# Design review: a nanobody against UPF0473 protein B5E75_05090

The starting design was a 123-residue nanobody (VHH) that sat against a helix and neighbouring strands of the Bacillota UPF0473 protein B5E75_05090. All structures and binding outcomes here were computed rather than measured, so experiments might disagree.

Target sequence: MDVNKIKVIDDDGNELEFDVLFTFDSEDTGKKYVLYYDADDEDAQVYSSIYDDEGNLYPIETPDEWDMIEEVFNSFMAEDEE

Starting design: QLQLVESGGGLVQAGGSLRLSCTASGFLRIMGWFRQGPGKEREFVASIRSSDGSTYYADSVKGRFTISRDNAKNTLYLQMNSLKSEDTAVYYCAATNGLNYRFYDRESFYDYWGKGTRVTVSS

The two are predicted to dock like this:
């Protein structure tokens, strides 16, 4: 995924647009992951999904994947503290 | 659409115990409980993170309530012991897959909410 933004449907059926924070690939799972956030929210939550080459998003369903993603996210945030 | 369904509420005497359950229709990384007493704003009770099992509690319930989850069943529990009249409230299950956990005690941190289950503590 090489776009700056992605679109997600909320519970009310509204289409929301999020900024991509970053993406990464995992050789362990063979999957590609995107992390994204709402740039309009001061206390923005960061979310993650699996993505494919067509830009479709898929849920992350295992605790081990979430643990890996959290570690990658924390490492990314530490690098931004320069 | 992901759903959270609470159960286990009811009438209980002060000093008694009650266990609440919340079943999710899918995996959720962070789950928690909030409650709203009569005439009060909804307040944080407890949360648990799946990655390391970390738990957090409001001061008013520490030592009396225990949050836990069964990841295989996507089910969250709240064991409430030594109940007091001030524990009377509607208890809500809340959840998110967000990564920014520093705001775990805020309502805005959670994306999914159940409809609540009522707990009444009588003297």
């Amino acid at each position: 995924m090489d776009v700056n933004k992605i679109k997600v449907i909320d519970d009310d059926g509204n289409e929301l647009e999020f900024d991509v924070l970053f993406t990464f690939d995992s050789e362990d799972t063979g999957k590609k992951y995107v992390l994204y956030y709402d740039a309009d929210d001061e206390d923005a939550q960061v979310y993650s999904s699996i993505y494919d080459d067509e830009g479709n998003l898929y849920p992350i369903e295992t605790p081990d994947e979430w643990d890996m993603i959290e570690e990658v996210f924390n490492s990314f945030m530490a690098e931004d503290e320069e | 659409q992901l759903q959270l369904v609470e159960s286990g509420g009811g009438l209980v005497q002060a000093g008694g115990s009650l266990r609440l359950s919340c079943t999710a229709s899918g995996f959720l990384r962070i789950m928690g409980w909030f409650r709203q007493g009569p005439g009060k704003e909804r307040e944080f009770v407890a949360s648990i993170r799946s990655s390391d099992g970390s738990t957090y509690y409001a001061d008013s319930v520490k030592g009396r309530f225990t949050i836990s989850r069964d990841n295989a069943k996507n089910t969250l529990y709240l064991q409430m012991n030594s109940l007091k009249s001030e524990d009377t409230a509607v208890y809500y299950c809340a959840a998110t897959n967000g990564l920014n956990y520093r705001f775990y005690d805020r309502e805005s941190f959670y994306d999914y909410w159940g409809k609540g289950t009522r707990v009444t503590v009588s003297s």

Numbering is sequential along each chain and follows no antibody scheme.

Binder Leu99 lay among target Leu35, Val46, Trp66, Ile69, Glu70 and Phe73, with its backbone hydrogen-bonded to target Gln45 and Val46. Binder Phe27, Arg29 and Asn97 gathered around target Trp66, while binder Arg29, Arg49 and Ser51 made polar contacts with target Glu70. Elsewhere, binder Phe103 and Arg106 met target Asp43, and binder Asp111 met target Tyr47.

Each candidate was built on and compared with the baseline, the best design up to that point.

## L99N/F109Y

Binder Leu99 occupied a largely hydrophobic patch on the target, and binder Phe109 rested on target Gln45. Following L99N/F109Y, the binder was predicted to bind far more weakly. It could not be placed reliably on the target. A polar amide probably suited the patch poorly, though neither change was tested alone.

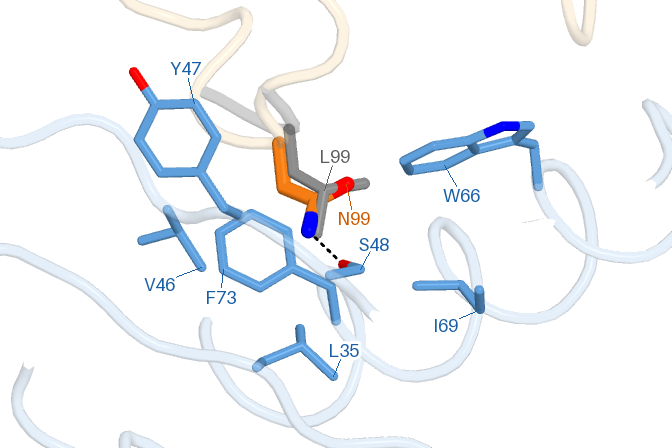
L99N is shown with the old side chain in gray, the new one in orange, and target residues including Leu35, Val46 and Trp66 in blue. These views use one predicted model apiece and draw its polar contacts as dashes; the text goes by what most predictions agree on, which may be fewer bonds.

## N100V

Binder Asn100 held target Gln45 through a backbone hydrogen bond. With N100V in place, predicted binding improved, and this candidate became the baseline. Valine kept that bond and packed against target Gln45, Val46 and Phe73. The added nonpolar contact apparently outweighed the loss of binder Ser51's bond to target Glu70 and binder Phe109's packing on target Gln45.

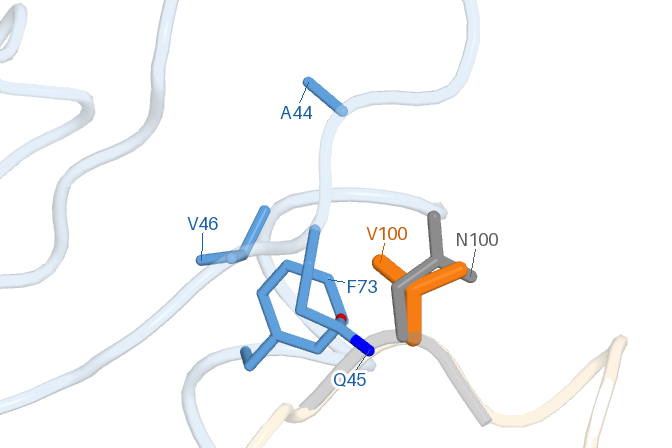
N100V is shown beside target Ala44, Gln45, Val46 and Phe73.

## L28A/V100N

Binder Leu28 had no consistent target contact, whereas binder Val100 touched target Gln45, Val46 and Phe73. What L28A/V100N did was reduce predicted binding. Asparagine retained only the backbone bond, and binder Phe109 returned to target Gln45. Losing valine's packing was the likely cost, although L28A may have contributed.

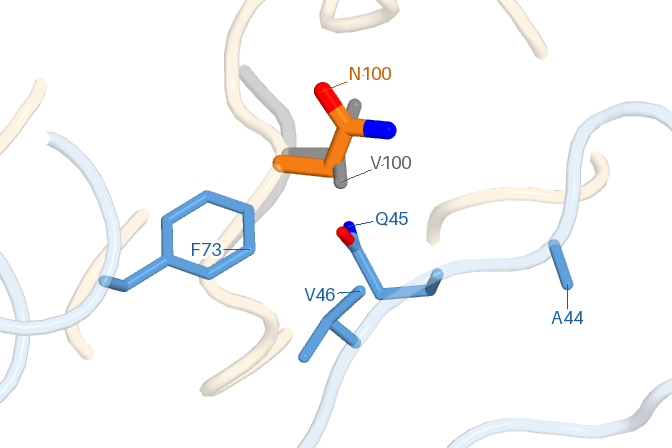
V100N is shown with target Gln45, Val46 and Phe73.

## V100T

This change replaced a methyl of binder Val100 with a hydroxyl, where the residue met target Gln45, Val46 and Phe73. Computed affinity decreased relative to the baseline. Threonine kept its contacts with target Gln45 but lost Val46 and Phe73. Because threonine and valine are similar in shape, polarity was the probable cause.

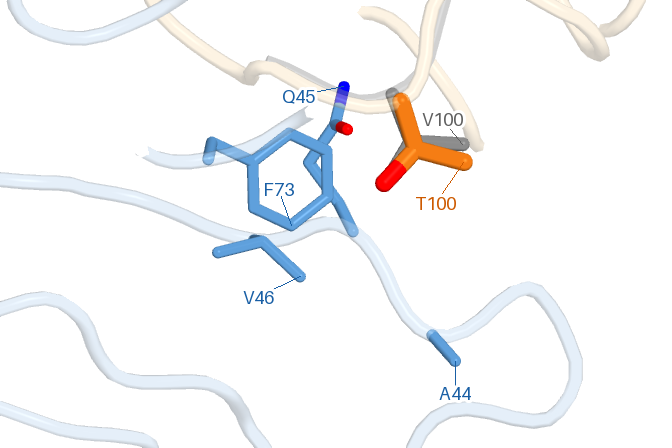
V100T appears beside target Gln45, Val46 and Phe73.

## N97G

Binder Asn97 lay against target Trp66. Following N97G, the binder was expected to bind much more weakly. Glycine only grazed the ring. Removing the side chain probably sacrificed packing and may have loosened the binder loop carrying Leu99.

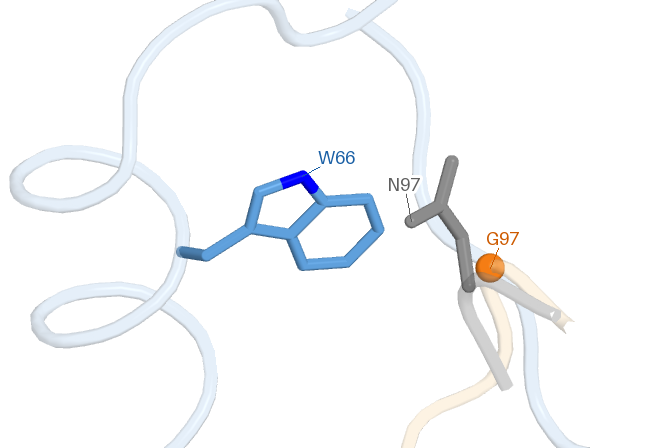
N97G is shown next to target Trp66.

## N97W/F109S

Binder Asn97 contacted target Trp66, while binder Phe109 now only brushed target Gln45. With N97W/F109S in place, modelled binding was far worse. No dependable bound arrangement emerged. Tryptophan may have been too bulky for this site, but its effect could not be separated from that of F109S.

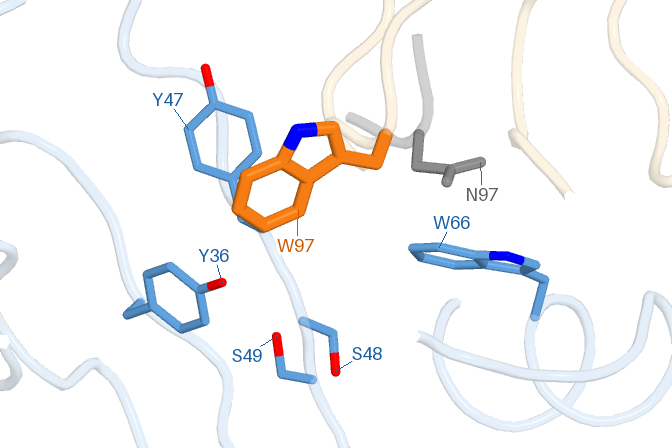
N97W is shown among target Tyr36, Tyr47, Ser48, Ser49 and Trp66.

## V100S

Binder Val100 spanned target Gln45, Val46 and Phe73. The effect of V100S was to reduce predicted binding. Serine kept its backbone bond but none of the packing. Target Gln45 also lost its bond to binder Leu99 and gained one to binder Phe109. As with asparagine and threonine, a polar side chain seemed a poor match here.

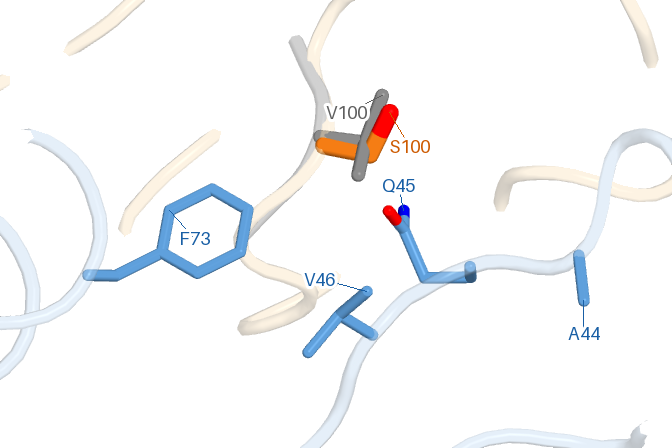
V100S appears with target Gln45, Val46 and Phe73.

## F27W/D111V

Binder Phe27 rested on target Pro63 and Trp66, and binder Asp111 packed against and hydrogen-bonded to target Tyr47. For F27W/D111V, computed affinity fell far below the baseline. The placement was too uncertain to assign contacts. The larger ring, the removal of a hydrogen-bonding group, or both could have been responsible.

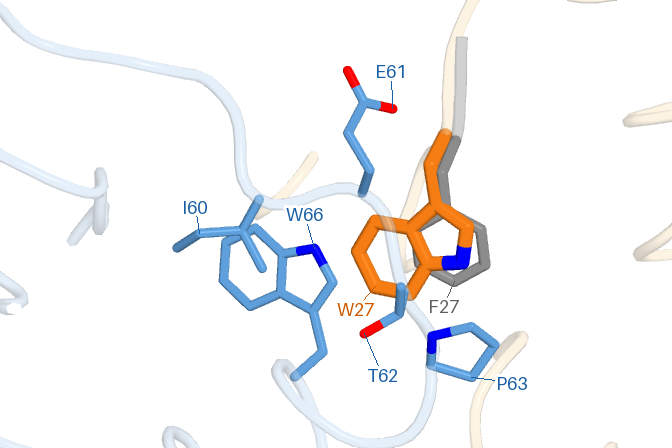
F27W is overlaid on the earlier design's pose, near target Glu61, Thr62, Pro63 and Trp66.

## G98S/V100S

Binder Gly98 skimmed target Gln45, Val46 and Tyr47, and binder Val100 packed against target Gln45, Val46 and Phe73. Following G98S/V100S, predicted binding weakened. Binder Ser98 hydrogen-bonded to target Gln45 and packed against it and Tyr47, while binder Ser100 bonded to the backbone of target Val46. These gains apparently failed to replace valine's packing and binder Leu99's lost bond to target Gln45.

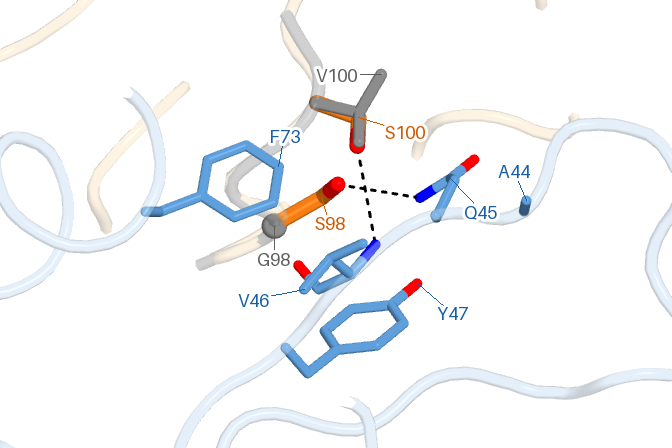
G98S/V100S is shown with target Gln45, Val46, Tyr47 and Phe73.

## F27M

Binder Phe27 touched target Pro63 and Trp66. With F27M in place, the candidate was predicted to bind better and became the baseline, carrying N100V with it. Methionine kept those contacts and also reached target Glu61 and Thr62. Binder Arg29 gained packing on target Glu70, and binder Ser51 regained its bond to that residue while meeting target Asp67. A flexible chain plausibly fitted the start of the helix better than a rigid ring.

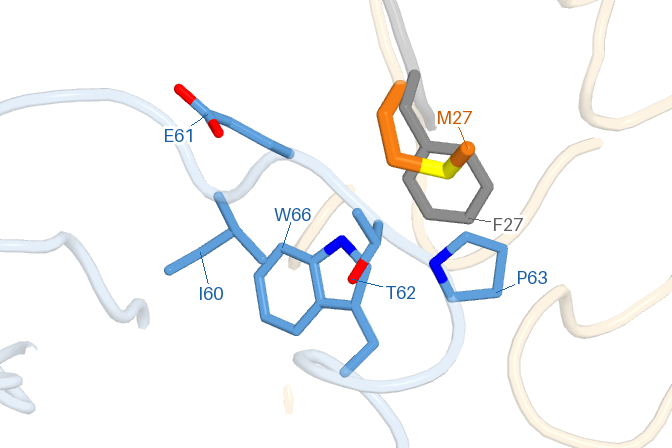
F27M is shown beside target Glu61, Thr62, Pro63 and Trp66.

## G98S

Binder Gly98 made only glancing contact with target Gln45, Val46 and Tyr47. What G98S did alone was sharply reduce predicted binding. Serine packed against target Gln45, and binder Phe103, Arg106 and Ser108 engaged target Asp43. However, binder Arg29, Ser51 and Asn71 lost packing along the target helix. Glycine's small size or backbone freedom may have helped seat the binder, consistent with both Ser98 candidates.

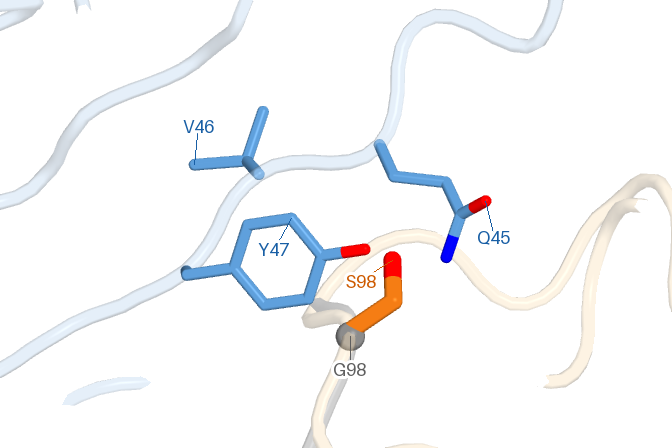
G98S appears next to target Gln45, Val46 and Tyr47.

## M27Y

Binder Met27 lay along target Glu61, Thr62, Pro63 and Trp66. For M27Y, modelled affinity decreased relative to the baseline. Tyrosine reached only target Pro63 and Trp66, as phenylalanine had, and binder Arg29, Ser51 and Asn71 lost helix packing. An aromatic ring again seemed to hinder close seating.

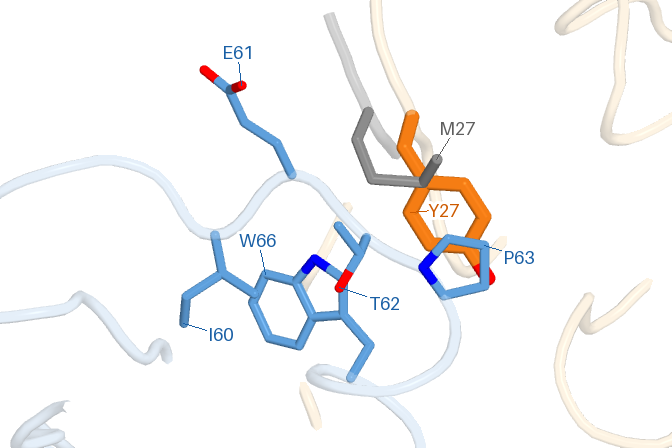
M27Y is shown with target Glu61, Thr62, Pro63 and Trp66.

## S50A/F109L

Binder Ser50 scarcely reached target Pro63 and Trp66, and binder Phe109 grazed target Gln45. Following S50A/F109L, the binder was predicted to bind more strongly, and both changes joined the baseline.

Binder Ala50 remained marginal and Leu109 made no sustained contact. Binder Met27 gained a backbone hydrogen bond to target Trp66, and binder Tyr104 bonded to target Gln45. Meanwhile, binder Val100 left target Phe73, and binder Arg102 lost a bond to target Asp43. The benefit was probably indirect and could not be assigned to either change.

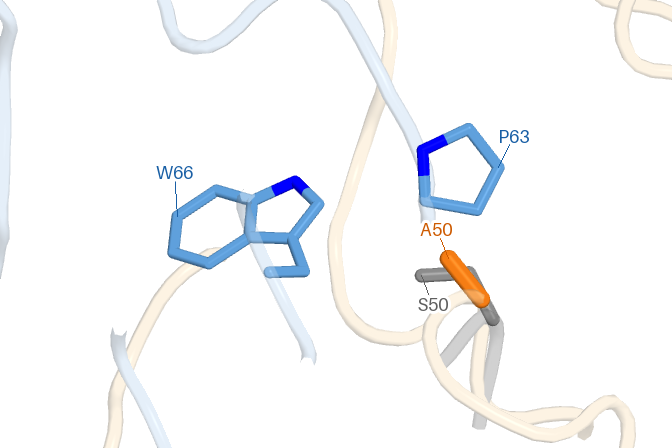
S50A is shown near target Pro63 and Trp66.

## D111L

Binder Asp111 both hydrogen-bonded to and lay against target Tyr47. With D111L in place, predicted binding was much worse. Leucine preserved the packing but could not make the bond. Binder Met27 and Tyr104 also lost their new hydrogen bonds, and binder Leu99 lost contact with target Tyr47. The carboxylate may have helped align the wider interface.

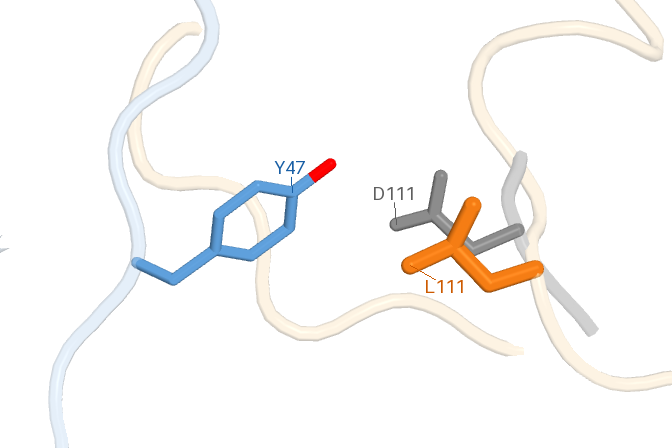
D111L appears beside target Tyr47.

## M27F/S54D

Binder Met27 covered target Glu61, Thr62, Pro63 and Trp66, while binder Ser54 had no lasting contact. The effect of M27F/S54D was a large drop in computed binding. Phenylalanine lost target Glu61, Thr62 and the backbone bond to Trp66, and binder Ser51 lost helix packing. Salt bridges regained by binder Arg49 and Arg106, with target Glu70 and Asp43 respectively, apparently did not compensate. This fitted the earlier preference for methionine, though adding aspartate against an acidic target may also have hurt.

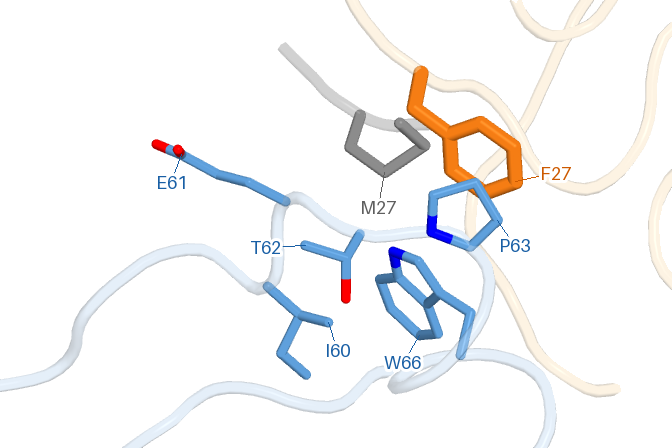
M27F is shown beside target Glu61, Thr62, Pro63 and Trp66.

## R29S/T96I

Binder Arg29 packed against target Trp66 and Glu70 and formed a salt bridge with the latter, while binder Thr96 brushed target Tyr47. For R29S/T96I, predicted affinity decreased steeply relative to the baseline. The binder's position on the target became uncertain. Losing arginine's charge and reach was a plausible cause, although T96I could also have mattered.

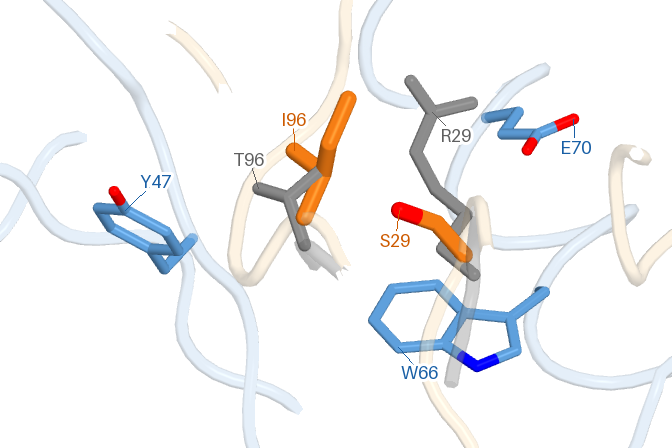
R29S/T96I is overlaid on the earlier design's pose, with target Tyr47, Trp66 and Glu70.

## R29F

This change put an uncharged ring in place of binder Arg29, which lay across target Trp66 and paired with target Glu70. Following R29F, the binder was predicted to bind more weakly. Phenylalanine packed against both residues but could not form the salt bridge. Binder Arg49 and Tyr101 took up polar contacts with target Glu70, while binder Tyr104 lost its bond to target Gln45. Bulk alone seemed to replace only part of what arginine supplied.

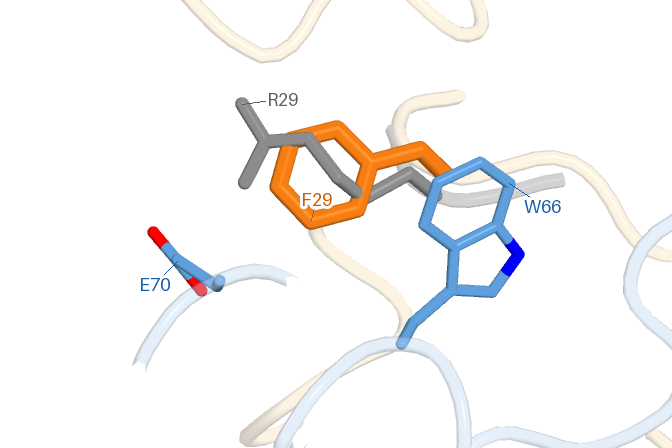
R29F is shown with target Trp66 and Glu70.

## S51E

Binder Ser51 sat against target Trp66 and Asp67 and hydrogen-bonded to target Glu70. With S51E in place, modelled binding was far worse, and the complex was too poorly defined to assign contacts. Glutamate would have brought a longer, negatively charged side chain close to two target carboxylates, so repulsion and crowding were the likely causes.

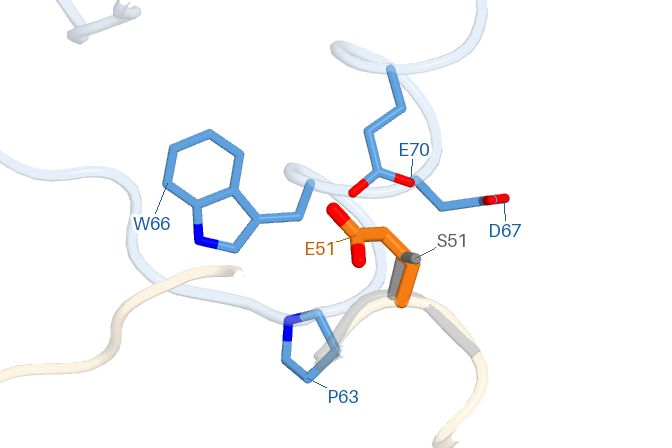
S51E is overlaid on the earlier design's pose, near target Pro63, Trp66, Asp67 and Glu70.

## F27M/S50A/N100V/F109L

The best design overall was the baseline established by S50A/F109L, which also carried N100V and F27M. It was predicted to bind far better than the starting design, and its interface was modelled with confidence.

Final design: QLQLVESGGGLVQAGGSLRLSCTASGMLRIMGWFRQGPGKEREFVASIRASDGSTYYADSVKGRFTISRDNAKNTLYLQMNSLKSEDTAVYYCAATNGLVYRFYDRESLYDYWGKGTRVTVSS

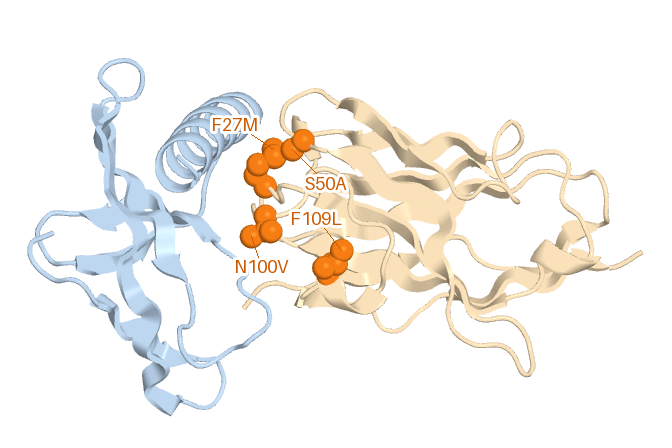
The whole final complex is shown with the target in pale blue, the binder in pale orange, and the side chains of F27M/S50A/N100V/F109L as orange spheres.

## What this target wants from a binder

The predictions favored a binder that surrounded target Trp66 and filled the hydrophobic patch beside it. Binder Leu99 lay at the centre, against target Leu35, Val46, Tyr47, Trp66, Ile69 and Phe73, with backbone bonds to target Gln45 and Val46. In the same binder loop, they favored nonpolar valine at position 100, glycine at 98 and the modest bulk of asparagine at 97. At binder position 27, flexible methionine covered the start of the target helix better than phenylalanine or tyrosine.

Around this core, the predictions favored matched polar partners: positive binder Arg29 and small, hydrogen-bonding binder Ser51 for target Glu70, and binder Asp111 for target Tyr47. Binder Ala50 and Leu109 were supported only as a pair.

On the binder, the predictions argued against polar side chains at position 100, aromatic rings at 27, serine at 98, negative charge at 51, and removing the side chain at 97, the charge at 29 or the hydrogen bond at 111. Asparagine at 99 and tryptophan at 97 also fared badly, though each was tried only alongside another change. Extra contacts with target Asp43 did not rescue candidates that lost packing along the target helix.